The target is an IS110 family transposase from Paenibacillus, possibly just one domain of it.

Target sequence: MQPVVGIDVAKGISVIQAFIDRNEPYGRMKNLQHGEKGFEQLGELLETLKQASGVEPVVVLEATGHYHRSLTEYLKRSGWTHYIV

Starting nanobody, numbered sequentially along the chain: EVQLQASGGGFVQPGGSLRLSCAASGARFEYYAMGWFRQAPGKEREFVSAIGGGPSSTHYYADSVKGRFTISRDNSKNTVYLQMNSLRAEDTATYYCAWGPNVRSVEDVDYWGQGTQVTVSS

A model of the two together, with the target as the first chain:
């Protein structure tokens, strides 16, 4: 089992979808505003996914341009494993 | 898609007890939080209790119900229960089952049940 949060990064906002395992969505697709409140919401989702699955989740970012900088800075300082594809 | 069927409401005197049930279908139950909210006429829907998914199954209660209400889950039956003891008139409301990764606030709930009426009156 490998839980994942997929993030489609855009200007100032991202679309996120958590997965408890391959091809198995965990909850609904959600919008994430870039900023402190949005990043706190992402952290809560990642912690919830970790507790539900018992496994450290991985974040996968799909980005167009350079809009992902603040998000990756958050993920780095929070200690979440992430990849940009 | 998740369907939620809540039941167990009714009429009861102050100090009495009721047990609500909510059965979930169409989802992997053990990974999701489930909980209860309530709404009295003319009031906003408010959090009552939640139980988290996964091995720890953390229990949460609104301050107004701590010590009187107990939430539990049976993953083999895809069902969450709310045991309501020492009921008071102010507990009168429609009780709604809630489901999602997090069900601590109305904004976080992914799916709602249709509600079951609890009336506490002398």
């Amino acid at each position: 089992m490998q839980p994942v949060v997929g993030i489609d990064v855009a200007k100032g906002i991202s679309v996120i979808q958590a997965f408890i395992d391959r091809n198995e969505p965990y909850g609904r697709m959600k919008n994430l505003q870039h900023g402190e409140k949005g990043f706190e919401q992402l952290g809560e989702l990642l912690e919830t996914l970790k507790q539900a699955s018992g496994v450290e989740p991985v974040v996968v970012l799909e980005a167009t341009g350079h809009y992902h900088r603040s998000l990756t800075e958050y993920l780095k300082r929070s200690g979440w494993t992430h990849y940009i594809v | 898609e998740v369907q939620l069927q809540a039941s167990g409401g009714g009429f009861v005197q102050p100090g009495g007890s009721l047990r609500l049930s909510c059965a979930a279908s169409g989802a992997r139950f053990e990974y999701y939080a489930m909980g209860w909210f309530r709404q009295a006429p003319g009031k906003e829907r408010e959090f009552v209790s939640a139980i988290g998914g996964g091995p720890s199954s953390t229990h949460y209660y609104a301050d107004s119900v701590k010590g009187r209400f107990t939430i539990s889950r049976d993953n083999s039956k895809n069902t969450v229960y709310l045991q309501m003891n020492s009921l008071r008139a102010e507990d009168t409301a429609t009780y709604y089952c809630a489901w999602g990764p997090n069900v601590r606030s109305v904004e976080d709930v992914d799916y709602w049940g249709q509600g079951t009426q609890v009336t506490v009156s002398s």

All structures and binding outcomes here are computed predictions, not measurements.

The first round makes the swap Y31F in the binder's CDR1, and predicted binding is unchanged. Like the tyrosine, F31 rests against target M1, I20 and Y26 and hydrogen-bonds to Y26 through its backbone, and it also reaches target A52. The hydroxyl appears dispensable. The starting design remains the parent, the running best on which each swap is made.

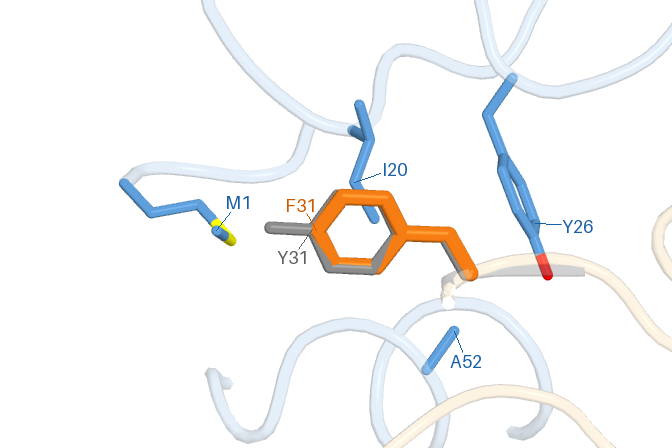
Y31F beside target M1, I20, Y26 and A52, with the old side chain gray, the new one orange and the target's residues blue. Throughout, dashed lines are the polar contacts of just the one model drawn; a bond that most other predictions lack is treated as absent in the text.

Pairing R28K in CDR1 with P101Y in CDR3 gives a large predicted loss. In the parent, binder R28 forms a salt bridge with target E24, and P101 lies against target loop residues Y26 and G27. The variant cannot be placed reliably on the target. A bulky tyrosine may not fit where proline sits, but this round cannot separate the swaps, and both are dropped.

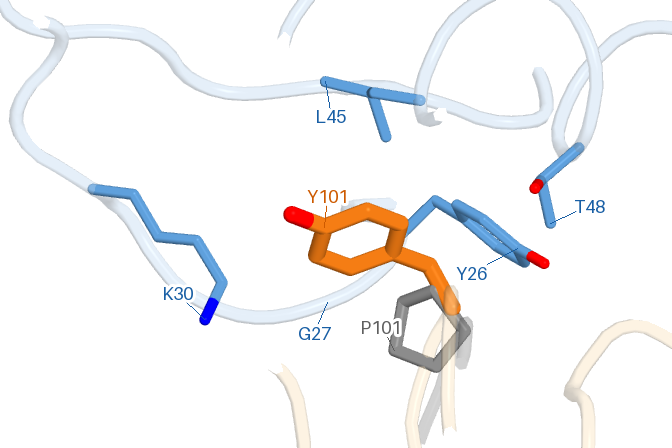
P101Y with target Y26, G27, K30, L45 and T48.

Y31F returns alongside G53N in CDR2, and the design is predicted to bind about as well as the parent. F31 touches target I20 and A52 and keeps its backbone bond to Y26. Where glycine grazes target Q51 and A52, asparagine also brushes Y26 and T48, but none of these contacts is firm. Neither swap is kept.

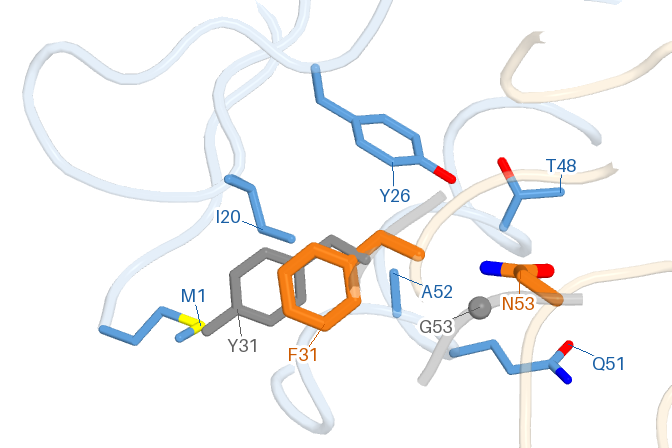
Y31F and G53N with target M1, I20, Y26, T48, Q51 and A52.

R28K with P55S in CDR2 leaves predicted binding level. Lysine preserves the salt bridge to target E24, while serine gives up only proline's faint contact with target Q51 and A52. The parent stays. Since lysine is tolerated here, P101Y is the likelier cause of the earlier loss.

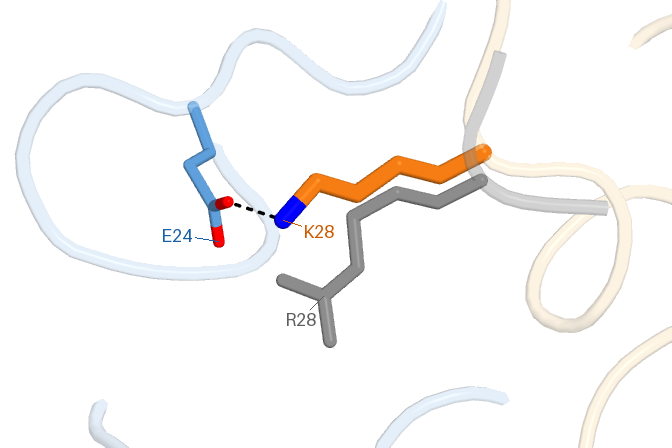
R28K next to target E24.

Y32F, in CDR1, makes no appreciable difference to predicted binding. The tyrosine hydrogen-bonds to the backbone of target P25 and G27 and leans on Y26. Phenylalanine keeps only the Y26 contact, which suggests that the ring matters more than the hydrogen bonds. The parent retains Y32.

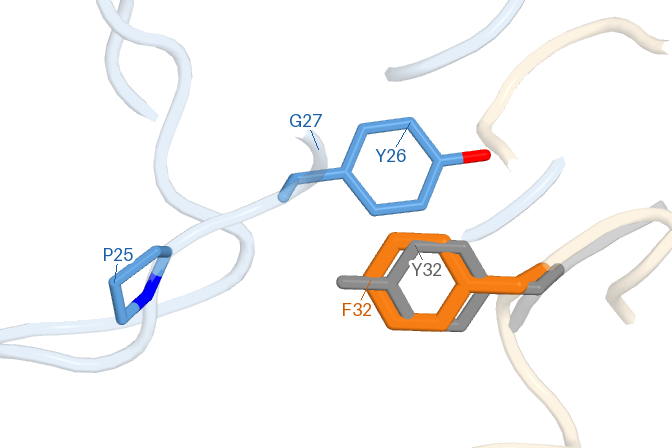
Y32F with target P25, Y26 and G27.

With G52Y in CDR2, the design is predicted to bind better. Glycine has no lasting contact with the target, whereas tyrosine reaches T48 on the target's helix. Binder S56 and T58 gain hydrogen bonds to target Q51, and Y31 meets target A52, though binder R28 keeps only its salt bridge to E24. The ring probably fills empty space and settles CDR2 against the helix. This design becomes the parent.

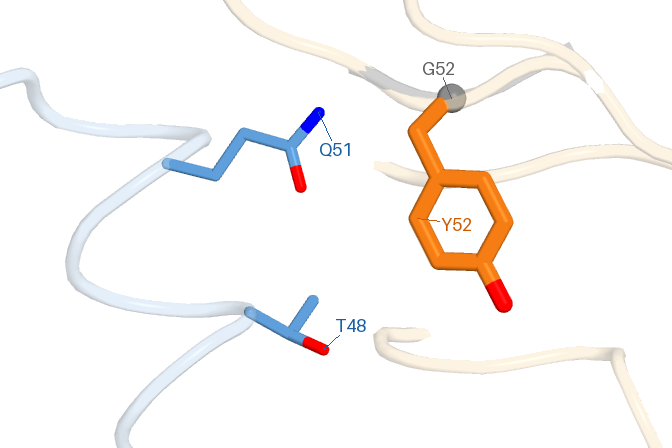
G52Y with target T48 and Q51.

Next door, G53P brings a predicted gain. Proline sits against target T48 and A52, where glycine only skims Q51 and A52. Its compact, nonpolar ring suits those small side chains and may also stiffen the loop. Binder D108 gains a backbone hydrogen bond to target K30. Some contacts go: binder Y31 no longer rests on target Y26, and the hydrogen bonds from binder Y32 to target P25 and from binder S56 to target Q51 drop out. G53P is carried forward.

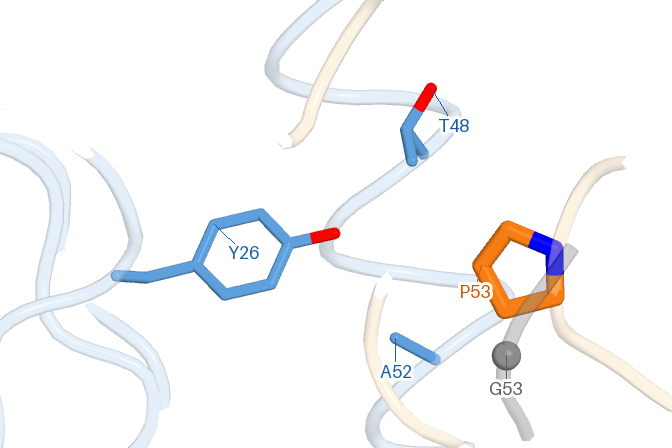
G53P with target Y26, T48 and A52.

The R28W variant is predicted to bind far more weakly. Tryptophan cannot replace arginine's salt bridge to target E24, and no dependable binding position emerges. Lost charge, added bulk or both could be responsible. The parent keeps its arginine.

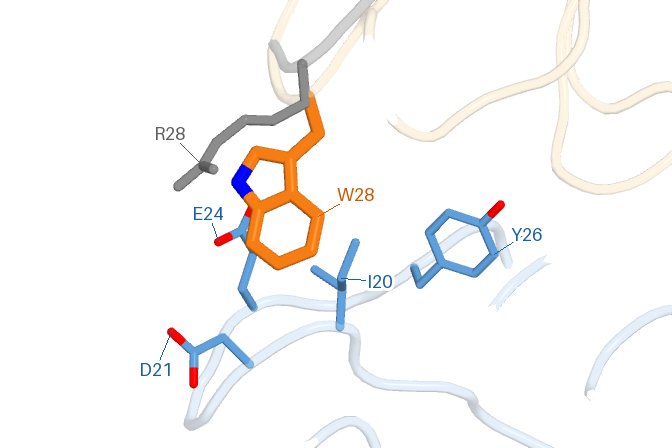
R28W, laid onto the parent's pose, with target I20, D21, E24 and Y26.

R28L is predicted to bind much worse than the parent. Leucine does touch target E24, but it offers the carboxylate no charged partner. With two uncharged residues of different sizes faring badly, and lysine tolerated, positive charge looks like the requirement. The swap is discarded.

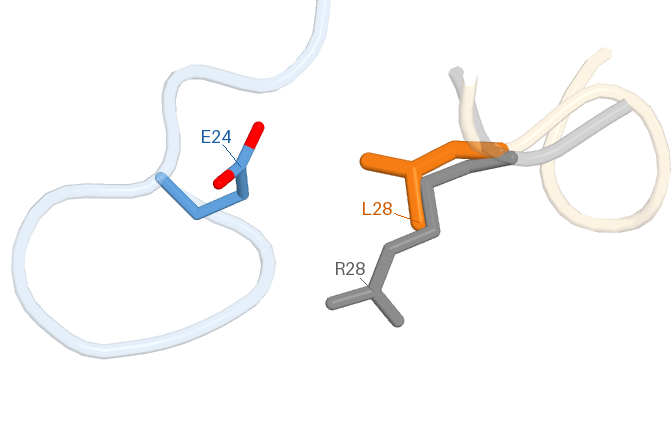
R28L next to target E24.

Two CDR3 swaps, N102T and V106E, are together predicted to bind more tightly. Threonine sits firmly against target E44, which asparagine only grazes. Binder Y52 and R104 also close on E44, Y52 adding a hydrogen bond, while binder Y32 loses its bond to target G27. Position 106 makes no stable contact as either valine or glutamate. The visible gains center on E44, but neither swap is tested alone, so the credit belongs to the pair. Both enter the parent.

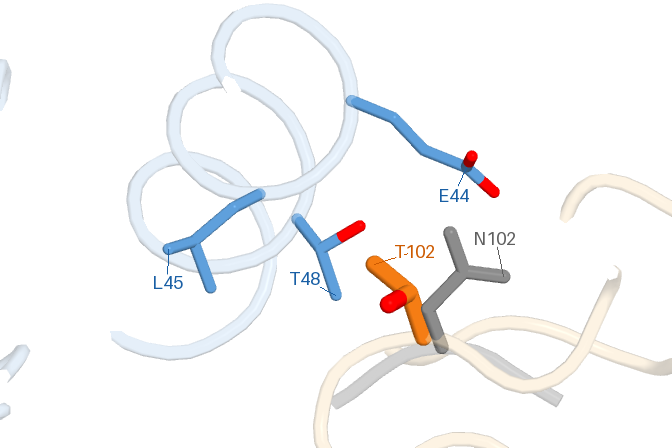
N102T with target E44, L45 and T48.

R28K, now on its own, is neutral for predicted binding. Here lysine only just reaches target E24, in place of arginine's salt bridge. A positive charge near E24 may therefore be enough, even without a close pairing. The parent is unchanged.

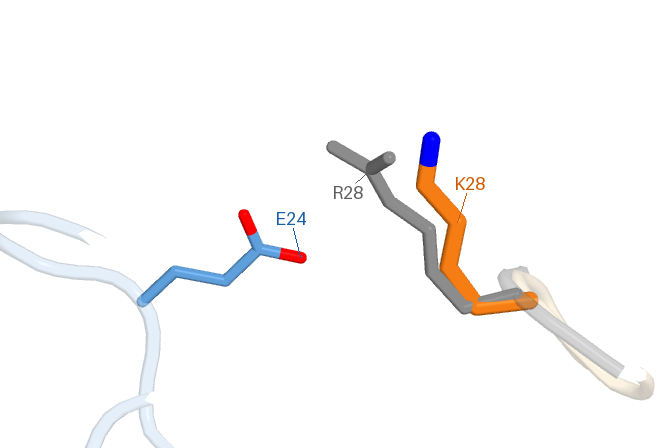
R28K beside target E24.

Y32P produces a large predicted loss. Tyrosine lies against target Y26, and proline hardly reaches it. Binder R104 also leaves target E44, and new contacts from binder Y31 to target Y26 and from the P101 backbone to target T48 do not compensate. Losing the aromatic ring is a plausible cause, and proline may distort CDR1 too. The swap is dropped.

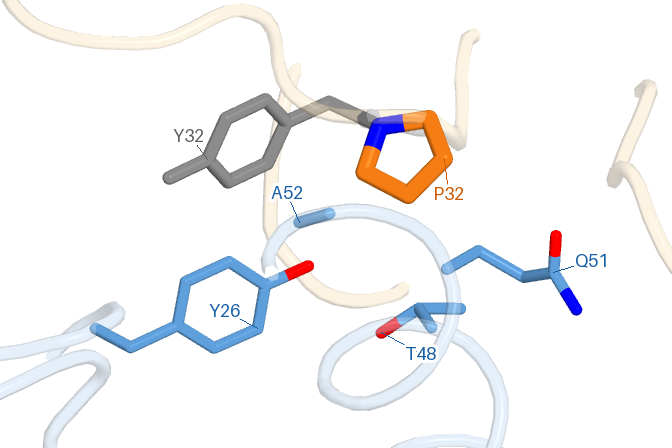
Y32P with target Y26, T48, Q51 and A52, the parent laid onto the variant's pose.

Combining Y32V with D108T in CDR3 gives a design predicted to bind far worse. Valine still touches target Y26, though it has less surface to offer than a ring. Position 108 trades its backbone hydrogen bond with target K30 for contact with Q41, and binder P101 gains a backbone bond to target T48. Either the smaller residue at 32 or the removal of an acid near K30 could account for the result. Neither is kept.

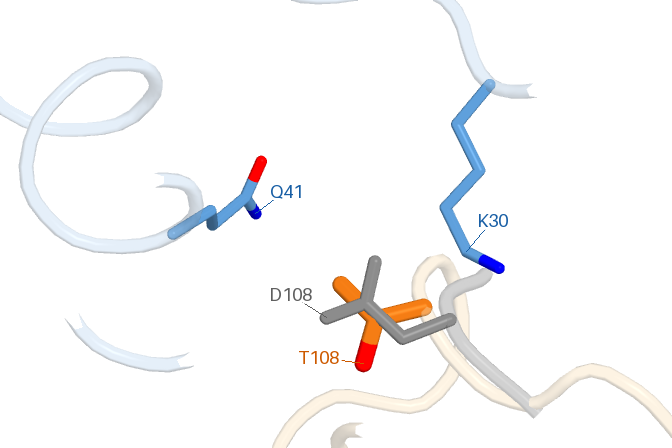
D108T with target K30 and Q41.

Y32F, tried on the current parent, again leaves predicted binding about where it was. Both rings lie against target Y26. Set beside the proline and valine variants, this supports a need for an aromatic side chain, with the hydroxyl optional. Y32 stays.

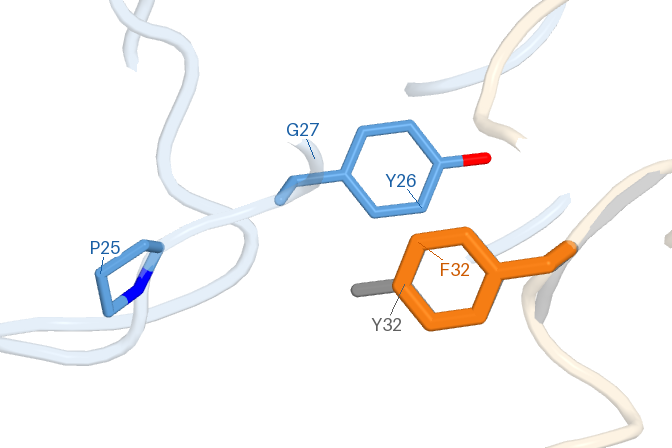
Y32F beside target P25, Y26 and G27.

P101A is predicted to bind worse. Proline spans target Y26 and G27 in the loop and L45 in the helix, while alanine reaches only Y26. A new contact between binder D110 and target G27 does not make up the difference. Proline seems to fit this junction closely, with alanine too small and tyrosine probably too large. The parent keeps P101.

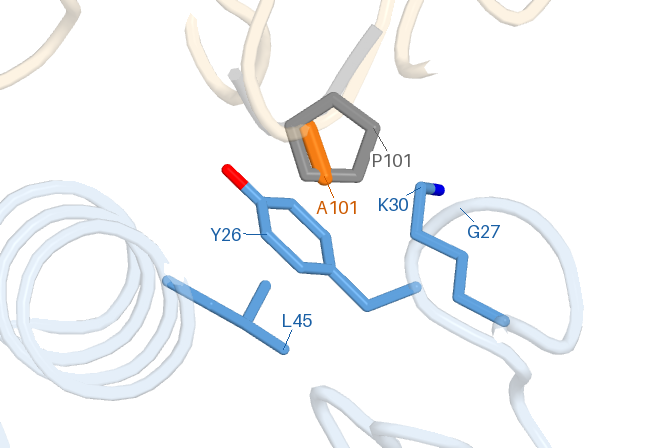
P101A with target Y26, G27, K30 and L45.

Y32T together with R104S in CDR3 is predicted to bind much more weakly. The swaps remove the ring that meets target Y26 and the arginine that lies on target E44, and the model finds no trustworthy pose. The result fits the aromatic preference at 32, but the lost charge at 104 could contribute. Both are set aside.

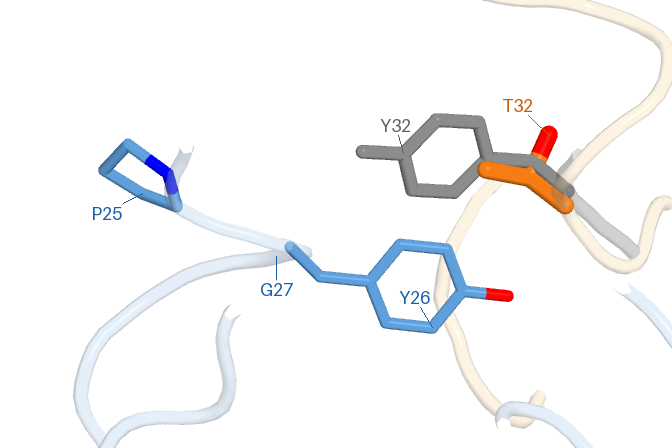
Y32T with target P25, Y26 and G27.

With P53L, predicted binding holds steady. Leucine keeps the contact with target A52 and exchanges T48 for Q51. Binder P101 gains a backbone bond to target T48, and binder R104 shifts from lying against target E44 to forming a salt bridge with it. Nonpolar contact with the helix may thus matter more than proline's rigidity. The parent retains P53.

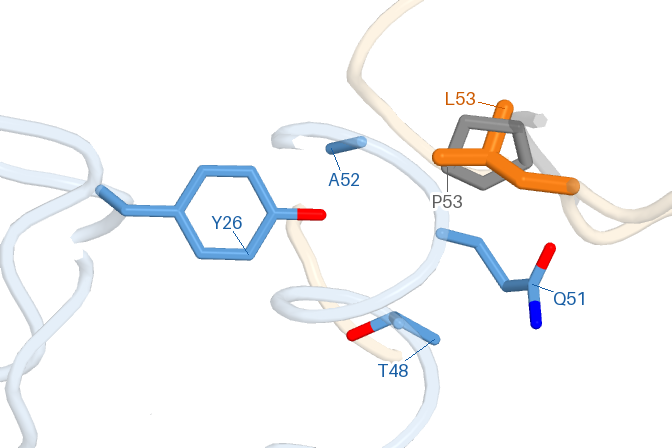
P53L with target Y26, T48, Q51 and A52.

S56G, in CDR2, has no clear effect on predicted binding. Serine's hydrogen bond to target Q51 is present again in the current parent, and glycine loses it without forming another contact. That bond appears to add little, perhaps because water can satisfy both partners. The swap is not adopted.

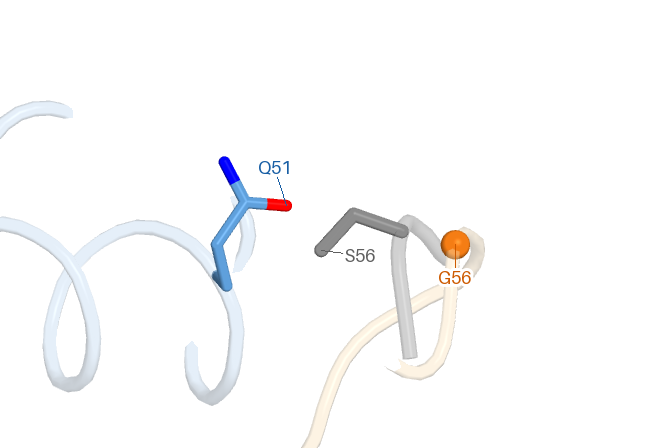
S56G next to target Q51.

The best design overall carries G52Y, G53P, N102T and V106E. It is predicted to bind far better than the starting nanobody, and its interface is modelled with confidence.

Final sequence: EVQLQASGGGFVQPGGSLRLSCAASGARFEYYAMGWFRQAPGKEREFVSAIYPGPSSTHYYADSVKGRFTISRDNSKNTVYLQMNSLRAEDTATYYCAWGPTVRSEEDVDYWGQGTQVTVSS

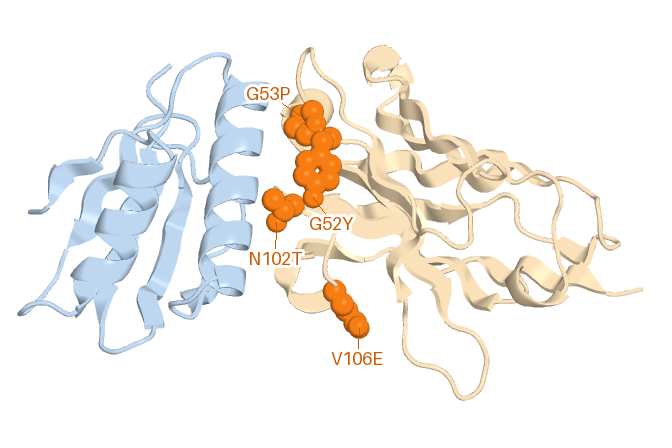
The final complex, with the target pale blue, the binder pale orange and the side chains that differ from the start as orange spheres.

The predictions favor a binder that holds both the target's E24 to R28 loop and its helical face from E44 to A52. On the loop side, they favor arginine or lysine at binder position 28 near target E24, and tyrosine or phenylalanine at 32 against target Y26. Either of those rings also serves at 31, beside target I20. Proline at 101 links the loop to target L45.

On the helix, they favor tyrosine at binder position 52 against target E44 and T48, and a nonpolar residue, proline or leucine, at 53 against target A52. Binder T102, favored in combination with E106, joins R104 around target E44. In the final model, binder E107 pairs with target K37, D108 and D110 engage target K30, and D110 and Y111 meet target R28, though none of these binder residues is tested alone. Binder positions 55 and 56 appear tolerant.

The predictions argue against an uncharged residue at binder position 28, a small non-aromatic one at 32, and shrinking or, probably, greatly enlarging P101.